Biochemist: What is the target, and where does the binder sit?

Structural biologist: It is a CpXC domain-containing protein from Bacteroidia, possibly just one domain of it. The site is a partly hydrophobic strand surface with its surrounding loops. All structures and outcomes here are computed, and no binding has been measured.

Biochemist: The target sequence is: MYSNFICPKCRNALNVDRHVVFIVEKAEGTRGLLLMSAELGDYSIRNNPQIEIEEGERLEFYCPLCQTRLNVHYHPNLVRVLMVDEQDVESQVLFSRIVGQKSTYLIRDGKVEPFGFESSAYLDALM

The starting design, a 94-residue minibinder, is: NKRERKYKKSIKEINDLLAELKKRKKKSKKFKEMLRIMIHVLKIMKNNYKKYYKEAKDDESEDAIKEFEKVTKESLELRDVLRDDLDFFKKEDQ

Modelled complex:
């Protein structure tokens, strides 16, 4: 079972099956689709091989539909989307825009639930 | 009118890309799943774009027209990204 993910601006669904779809942009301006897993804690990435992504690289993340930048103002390395469960309860999901960092945070009712081996990296910024 | 011509041109460009993606999807073993996802995203974008055109046509307010112009730009930006991916896949499948 995988979560439903929503753009925080246009509120369109970002899911295609078990994938969450983004447009990403490299520092030199190359853009393309990047697919992440809709399963929290699964850091599998699929992308067009034309976009050569390196571990440690910091990508810009955009909604593929409304082109809004998904980064948050309070931390330079975090990206935010919304997640809706089966009871229509909305949560924030934050994750690192640095390739290879395994840190994800689920925020609901002021509580932070971290995921991934590197989740301590940004926990202080969210508390 | 000018807005209608712009819309029809943009829709034609989007539909042309959809047709090319579907054709490549039938031929490509390597990129079939990515092409399926690209088609899905492009269809959602097209439906969204049609809604904004209809609203601008029916309302004609300055705000509705501004939103249609913004969504036109956003839709063609997505189309361009997917065009680049398709061109790459065609090259790699040769």
């Amino acid at each position: 079972m995988y979560s439903n993910f929503i753009c925080p601006k246009c509120r369109n669904a970002l899911n295609v099956d078990r994938h969450v779809v983004f447009i990403v942009e490299k520092a030199e301006g190359t853009r393309g689709l990047l697919l992440m897993s809709a399963e929290l804690g699964d850091y599998s990435i699929r992308n067009n091989p034309q976009i050569e992504i390196e571990e440690g690289e910091r990508l810009e993340f955009y909604c593929p539909l409304c082109q809004t930048r998904l980064n948050v103002h309070y931390h330079p390395n975090l990206v935010r989307v919304l997640m809706v469960d089966e009871q229509d309860v909305e949560s924030q999901v934050l994750f690192s825009r640095i390739v290879g960092q395994k840190s994800t945070y689920l925020i609901r009712d002021g509580k932070v639930e971290p995921f991934g081996f590197e989740s301590s990296a940004y926990l202080d910024a969210l508390m | 009118n000018k807005r209608e011509r712009k819309y029809k041109k943009s829709i034609k460009e989007i539909n042309d890309l959809l047709a090319e993606l579907k054709k490549r999807k039938k031929k490509s073993k390597k990129f079939k799943e990515m092409l399926r996802i690209m088609i899905h995203v492009l269809k959602i974008m097209k439906n969204n774009y049609k809604k904004y055109y209809k609203e601008a046509k029916d309302d004609e307010s300055e705000d509705a027209i501004k939103e249609f112009e913004k969504v036109t730009k956003e839709s063609l930006e997505l189309r361009d990204v997917l065009r680049d991916d398709l061109d790459f896949f065609k090259k790699e499948d040769q």

How do they meet?

Structural biologist: Through the binder's second and third helices. Helix 2 lies against the target's Val16, His19, Val21, Leu35 and Leu65, and its Arg36 forms a salt bridge with target Asp17. Helix 3 runs from the target's Cys66 and Gln67, past Arg31 to Leu33, to Asn48, Pro49 and Gln50.

Biochemist: Is predicted binding worse or better with I44R?

Structural biologist: Better. Ile44, in helix 2, rests only on the target's Leu65. Arginine keeps that contact, adds packing on Ala13 and hydrogen-bonds to the backbone of Ala13 and Asn15. Its long stem and polar tip probably suit a spot where a hydrophobic side chain adjoins exposed loop backbone. This becomes the working design.

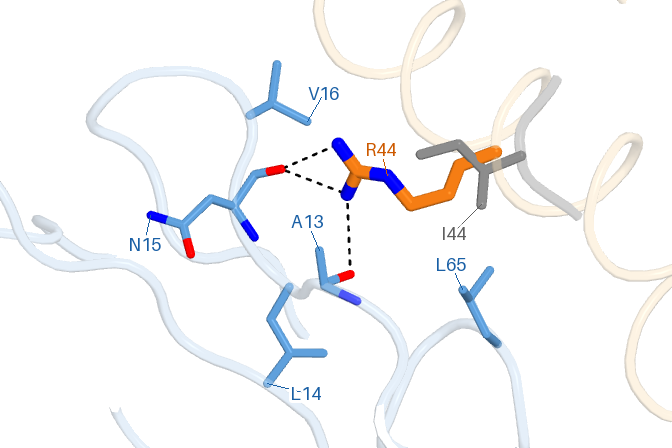
I44R near target Ala13, Asn15 and Leu65, with the old side chain gray, the new one orange and target residues blue. These views use one predicted model apiece and draw its polar contacts as dashes; the text counts only contacts that most of the models share.

Biochemist: What does I37L do to predicted affinity?

Structural biologist: It reduces it sharply, so Ile37 stays. This helix 2 residue nestles against the target's Val16, His19 and Leu35. Leucine loses His19, and a new salt bridge from binder Glu33 to target Arg46 does not compensate. The side chains are isomers, so the patch seems sensitive to where the branch falls.

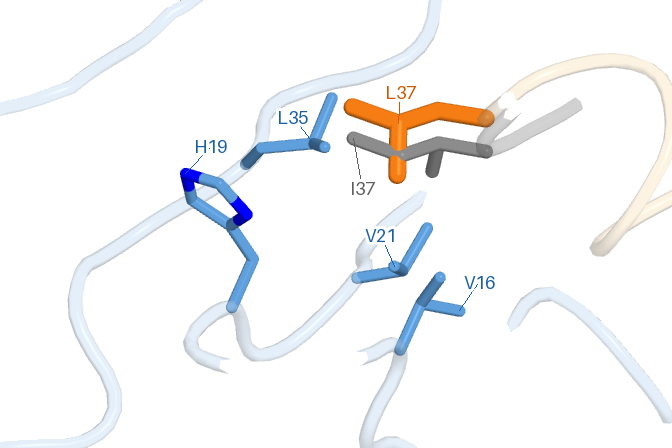
I37L with target Val16, His19, Val21 and Leu35.

Biochemist: Comment on whether E33Q favours or disfavours binding.

Structural biologist: It strongly disfavours binding in the prediction and is dropped. Glu33, in helix 2, only grazes the target's His19 and Arg46. Glutamine hydrogen-bonds to both, while binder Arg44 slips off target Leu65. Those contacts hardly explain so large a fall, though losing a negative charge near Arg46 may matter.

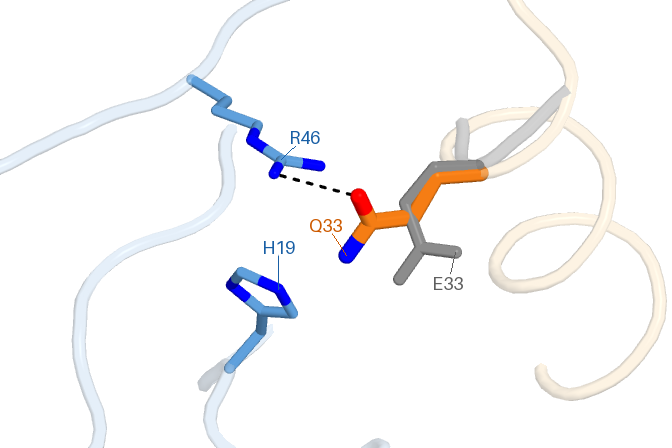
E33Q with target His19 and Arg46.

Biochemist: Does E77Q/V81K/F88W make the binder stickier?

Structural biologist: No, it is predicted to be less sticky, and the working design stands. All are in helix 3. Gln77 brushes the target's Gln67 as glutamate does, but no longer Arg31. Lys81 trades valine's packing on Gly32 for a hydrogen bond to the Arg31 backbone, and Trp88 covers Pro49 and Gln50 like phenylalanine. Binder Glu74 also loses its backbone hydrogen bond to Gln67. Removing an acid and adding a base near Arg31 could be unfavourable, but no mutation is isolated.

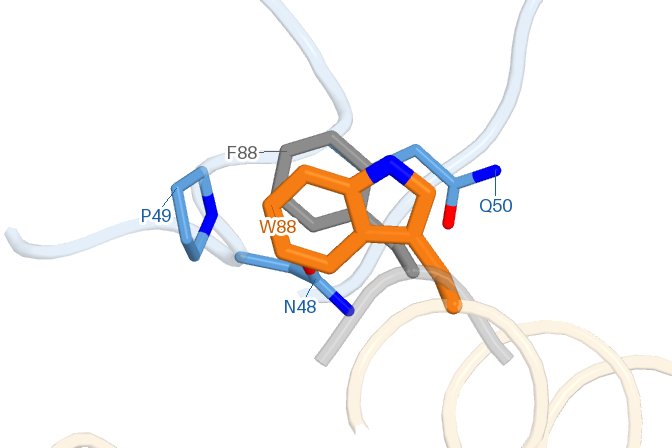
F88W with target Asn48, Pro49 and Gln50.

Biochemist: Tighter or looser binding after E74Q?

Structural biologist: Neither, really, in the prediction, so it is not kept. Glu74, in helix 3, lies against the target's Cys66 and Gln67, with a backbone hydrogen bond to Gln67. Glutamine preserves all that and adds a hydrogen bond to the Cys66 backbone. Neither the charge nor the added bond appears to count for much.

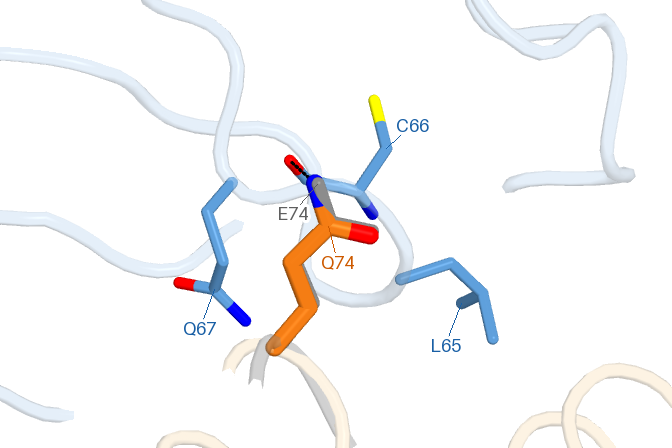
E74Q with target Leu65, Cys66 and Gln67.

Biochemist: What would you anticipate from R44H/V81L/F89N?

Structural biologist: A steep predicted decline, and the mutant is discarded. It cannot be placed reliably on the target, so its contacts are unknown. Histidine probably lacks Arg44's reach to the target's Ala13 and Asn15 backbone, leucine may crowd Gly32 where Val81 fits, and Asn89 removes a ring lying loosely by the target's Asn48 and Pro49. Any of these could contribute.

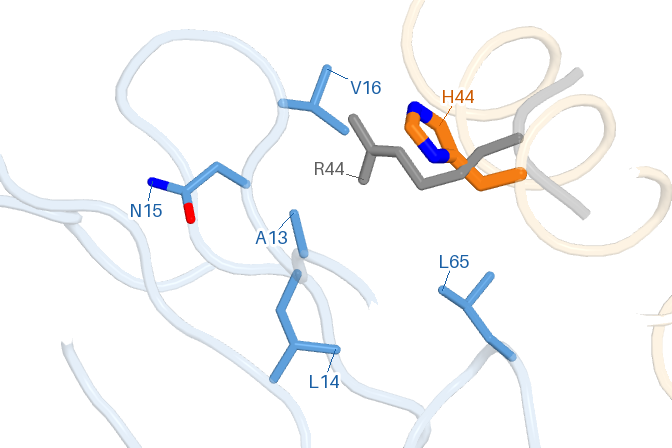
R44H with target Ala13, Leu14, Asn15, Val16 and Leu65.

Biochemist: Is binding worse or better with E74Y?

Structural biologist: Neither; it is predicted to be unchanged, and Glu74 remains. Tyrosine still lies on the target's Cys66 and Gln67 but lacks the backbone hydrogen bond. Binder Lys70 also ceases to sit close to the like-charged target Lys9. These effects may cancel, or both may be minor. There seems to be room for a ring, but no reward.

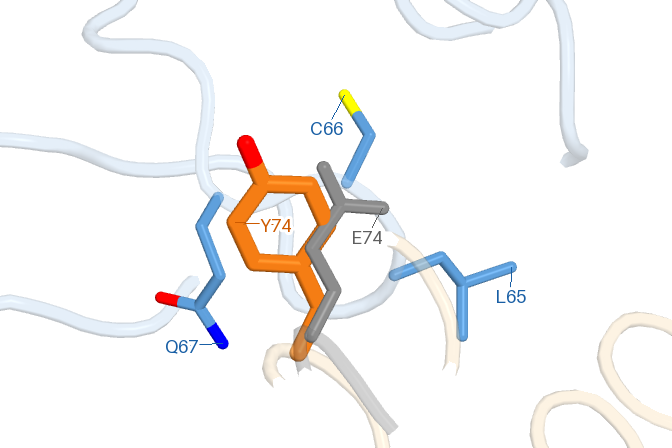
E74Y with target Leu65, Cys66 and Gln67.

Biochemist: What does K57R/D85E/F88A do to affinity?

Structural biologist: It raises predicted affinity, and all three mutations enter the working design. Position 57, in helix 2, has no lasting target contact with either residue. In helix 3, Asp85 engages only the target's Asn48. The longer glutamate still hydrogen-bonds there, adds a backbone hydrogen bond to it, packs against Gly32 and Leu33, and bonds to the Leu33 backbone. Ala88 keeps Gln50 but gives up Pro49. Elsewhere, binder Glu33 gains a hydrogen bond to target His19, and Arg44 leaves Leu65. Glu85's bridge between loop and strand is a plausible cause, though the mutations come together.

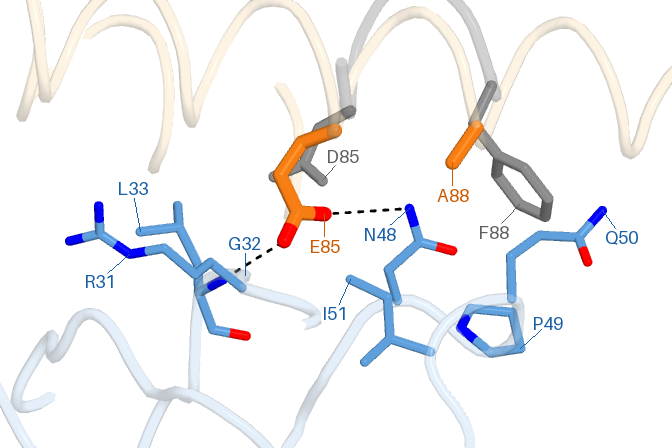
D85E/F88A with target Arg31 to Leu33 and Asn48 to Ile51.

Biochemist: Does E85N favour or disfavour binding?

Structural biologist: It heavily disfavours predicted binding, so Glu85 is retained. Asparagine still touches the target's Asn48 and bonds to the Arg31 backbone, but it loses Gly32, Leu33 and the hydrogen bonds to Asn48. New packing by binder Met34, Leu78 and Phe89 does not make up for that. This single mutation shows that position 85 matters, probably through length, charge or both.

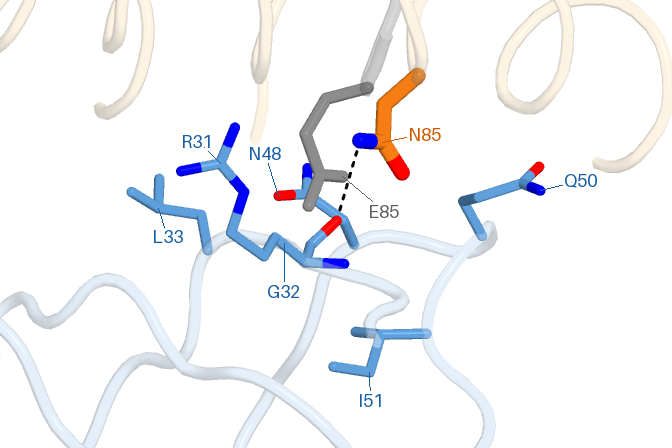
E85N with target Arg31, Gly32, Leu33 and Asn48.

Biochemist: Does I37L/N48Q/E74L make it stickier?

Structural biologist: No, far less sticky in the model, and it is set aside. Leu37 here touches the same target residues as isoleucine. Changing the binder's own Asn48, in helix 2, leaves only glancing contact with target Asn12 and Leu65. Leu74 keeps Gln67 but loses Cys66. Binder Met38 gains target Leu33, while Glu77 leaves Gln67. I37L is a suspect because it is costly alone, although its contacts here show no reason.

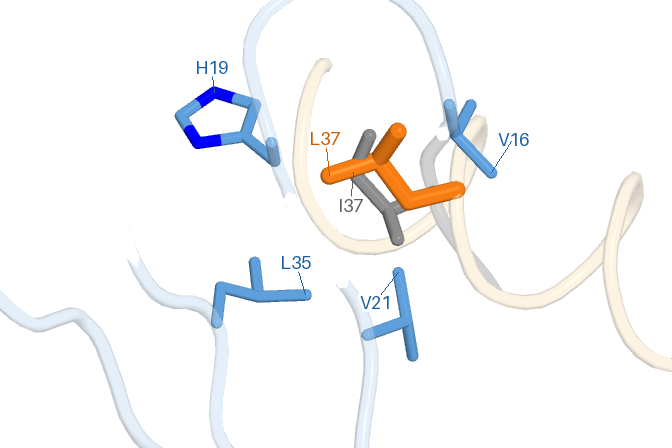
I37L with target Val16, His19, Val21 and Leu35.

Biochemist: Tighter or looser after E74A?

Structural biologist: Tighter, by prediction, and Ala74 joins the working design. Alanine still packs against the target's Cys66 and Gln67. Binder Arg44 regains target Leu65, although backbone hydrogen bonds from positions 74 and 85 disappear, as does Leu78's contact with target Pro64. Since glutamine and tyrosine make no difference in an earlier background, I infer that a small, helix-favouring residue lets the binder settle better against this loop.

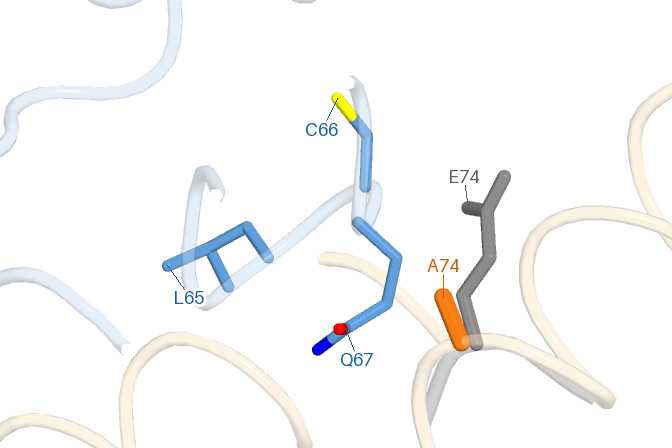
E74A with target Leu65, Cys66 and Gln67.

Biochemist: What outcome would you expect from F31L/I37R/V81L?

Structural biologist: A large predicted decline, with no dependable bound arrangement, so nothing is carried forward. In the working design, Phe31 reaches from a binder loop to target Pro49, Ile37 fills its patch, and Val81 meets the target's Ile23, Arg31 and Gly32. Putting arginine against Val16 and Leu35 probably buries a charge, but the other mutations may share the blame.

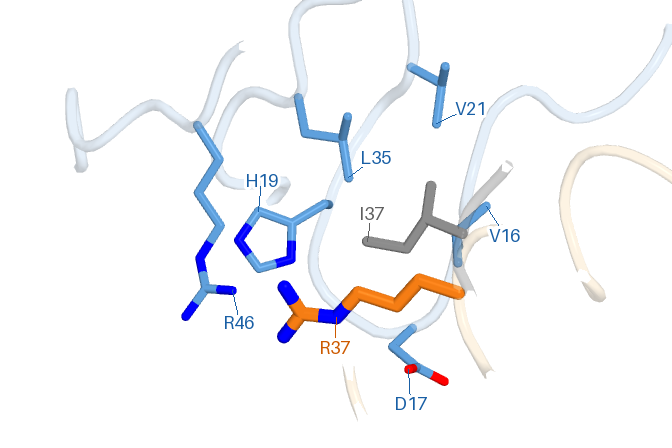
I37R with target Val16, Asp17, His19, Val21, Leu35 and Arg46.

Biochemist: Is binding worse or better with E77T?

Structural biologist: Neither; the prediction is about the same, and Glu77 stays. Threonine keeps the packing on the target's Gln67 but gives up a salt bridge to Arg31. That ion pair seems dispensable, perhaps because water competes for both partners.

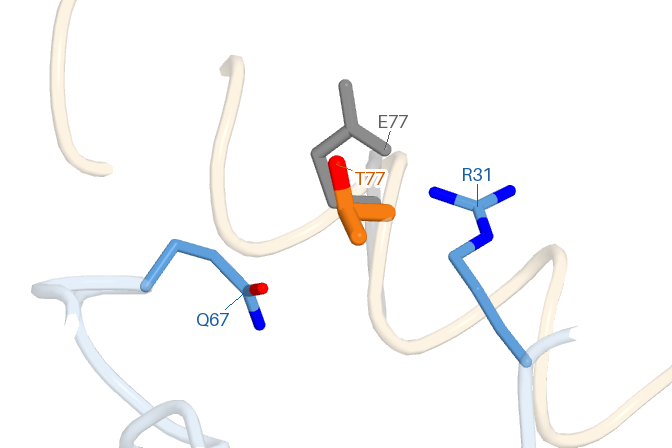
E77T with target Arg31 and Gln67.

Biochemist: What does A74S/L78M/V81A do to affinity?

Structural biologist: It greatly reduces predicted affinity and is not adopted. Along helix 3, Ser74 loses the target's Cys66, and Ala81 no longer holds Ile23, Arg31 or Gly32. Met78 presses on Ile23, Pro64 and Gln67, which leucine only skims. Binder Val41 gains Pro64, but Glu77 leaves Gln67 and Glu33 approaches the like-charged target Asp17. A gap left by Val81 is a reasonable, unproven explanation.

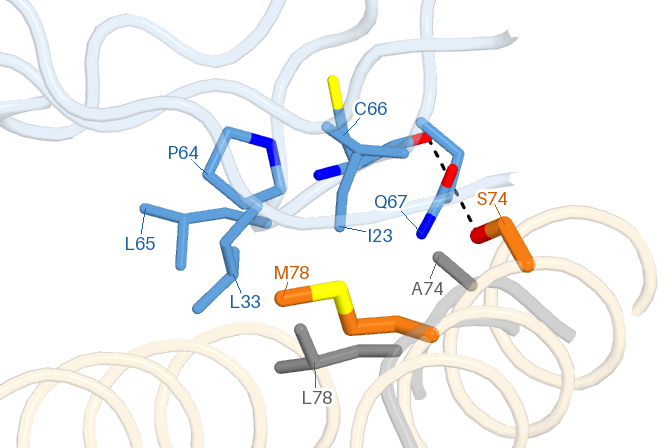
L78M and A74S with target Ile23, Leu33 and Pro64 to Gln67.

Biochemist: Comment on whether K22E favours binding.

Structural biologist: It neither favours nor disfavours it in the model, so Lys22 remains. This helix 1 position has no persistent target contact with either charge. Binder Leu78 replaces Val81 against target Ile23, and Ala74 gains a backbone hydrogen bond to Gln67, with no apparent net effect.

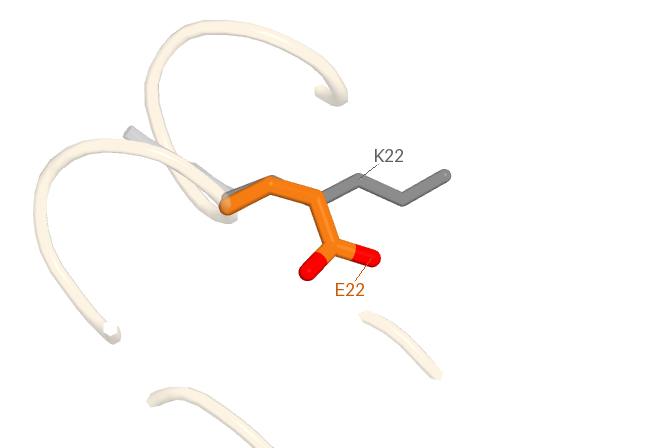
K22E, with no target residue close enough to be drawn.

Biochemist: Does H40T/A74Q/A88T make the binder stickier?

Structural biologist: No, it is predicted to be less sticky and is left behind. Thr40, in helix 2, keeps the target's Val16, and Thr88 keeps Gln50, which binder Glu92 now also touches. Gln74 hydrogen-bonds to Cys66 and Gln67 but stops packing on Gln67. Binder Val41 loses target Val21, and Val81 loses Gly32. Giving up Ala74 may contribute, as may threonine's weaker preference for helices.

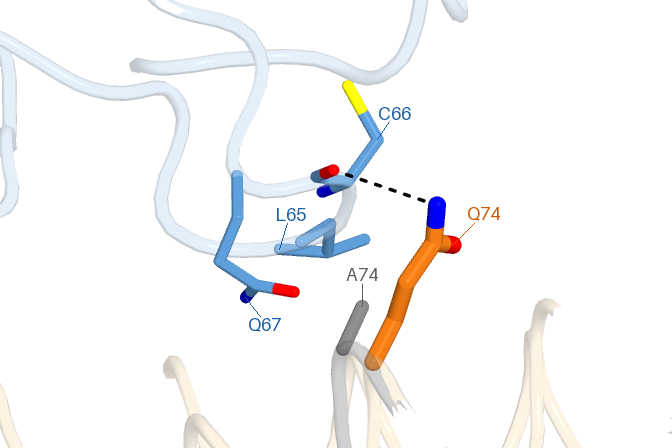
A74Q with target Leu65, Cys66 and Gln67.

Biochemist: Which design comes out best overall?

Structural biologist: The one carrying I44R/K57R/E74A/D85E/F88A. Its predicted binding is far better than the starting design's, and its interface is modelled with confidence.

Its sequence is: NKRERKYKKSIKEINDLLAELKKRKKKSKKFKEMLRIMIHVLKRMKNNYKKYYKEARDDESEDAIKEFEKVTKASLELRDVLRDELDAFKKEDQ

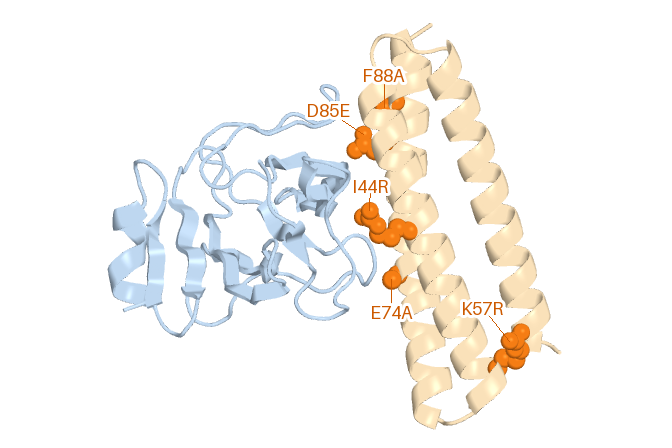
The final complex, with the target pale blue, the binder pale orange and side chains that differ from the start as orange spheres.

Biochemist: So what does this target want from a binder?

Structural biologist: The predictions favour closely fitted hydrophobic residues flanked by long polar ones that reach target backbone. Helix 2 needs isoleucine at 37, against the target's Val16, His19 and Leu35, and does better with arginine at 44, bonding to Ala13 and Asn15. Glutamate at 33, near target Arg46, is preferred to glutamine. Binder Met34, Arg36, Val41 and Met45 also line the interface, though their importance is untested.

On helix 3, the predictions favour alanine at 74, against the target's Cys66 and Gln67, and glutamate at 85, linking Leu33 to Asn48. Valine at 81 looks worth keeping, since every mutant replacing it fares worse, though always alongside other mutations. Positions 22 and 77 tolerate the changes tried, and 88 can be small. Avoid reshaping Ile37, swapping Glu33 or Glu85 for the neutral amides tried, or assuming that an extra hydrogen bond means tighter predicted binding.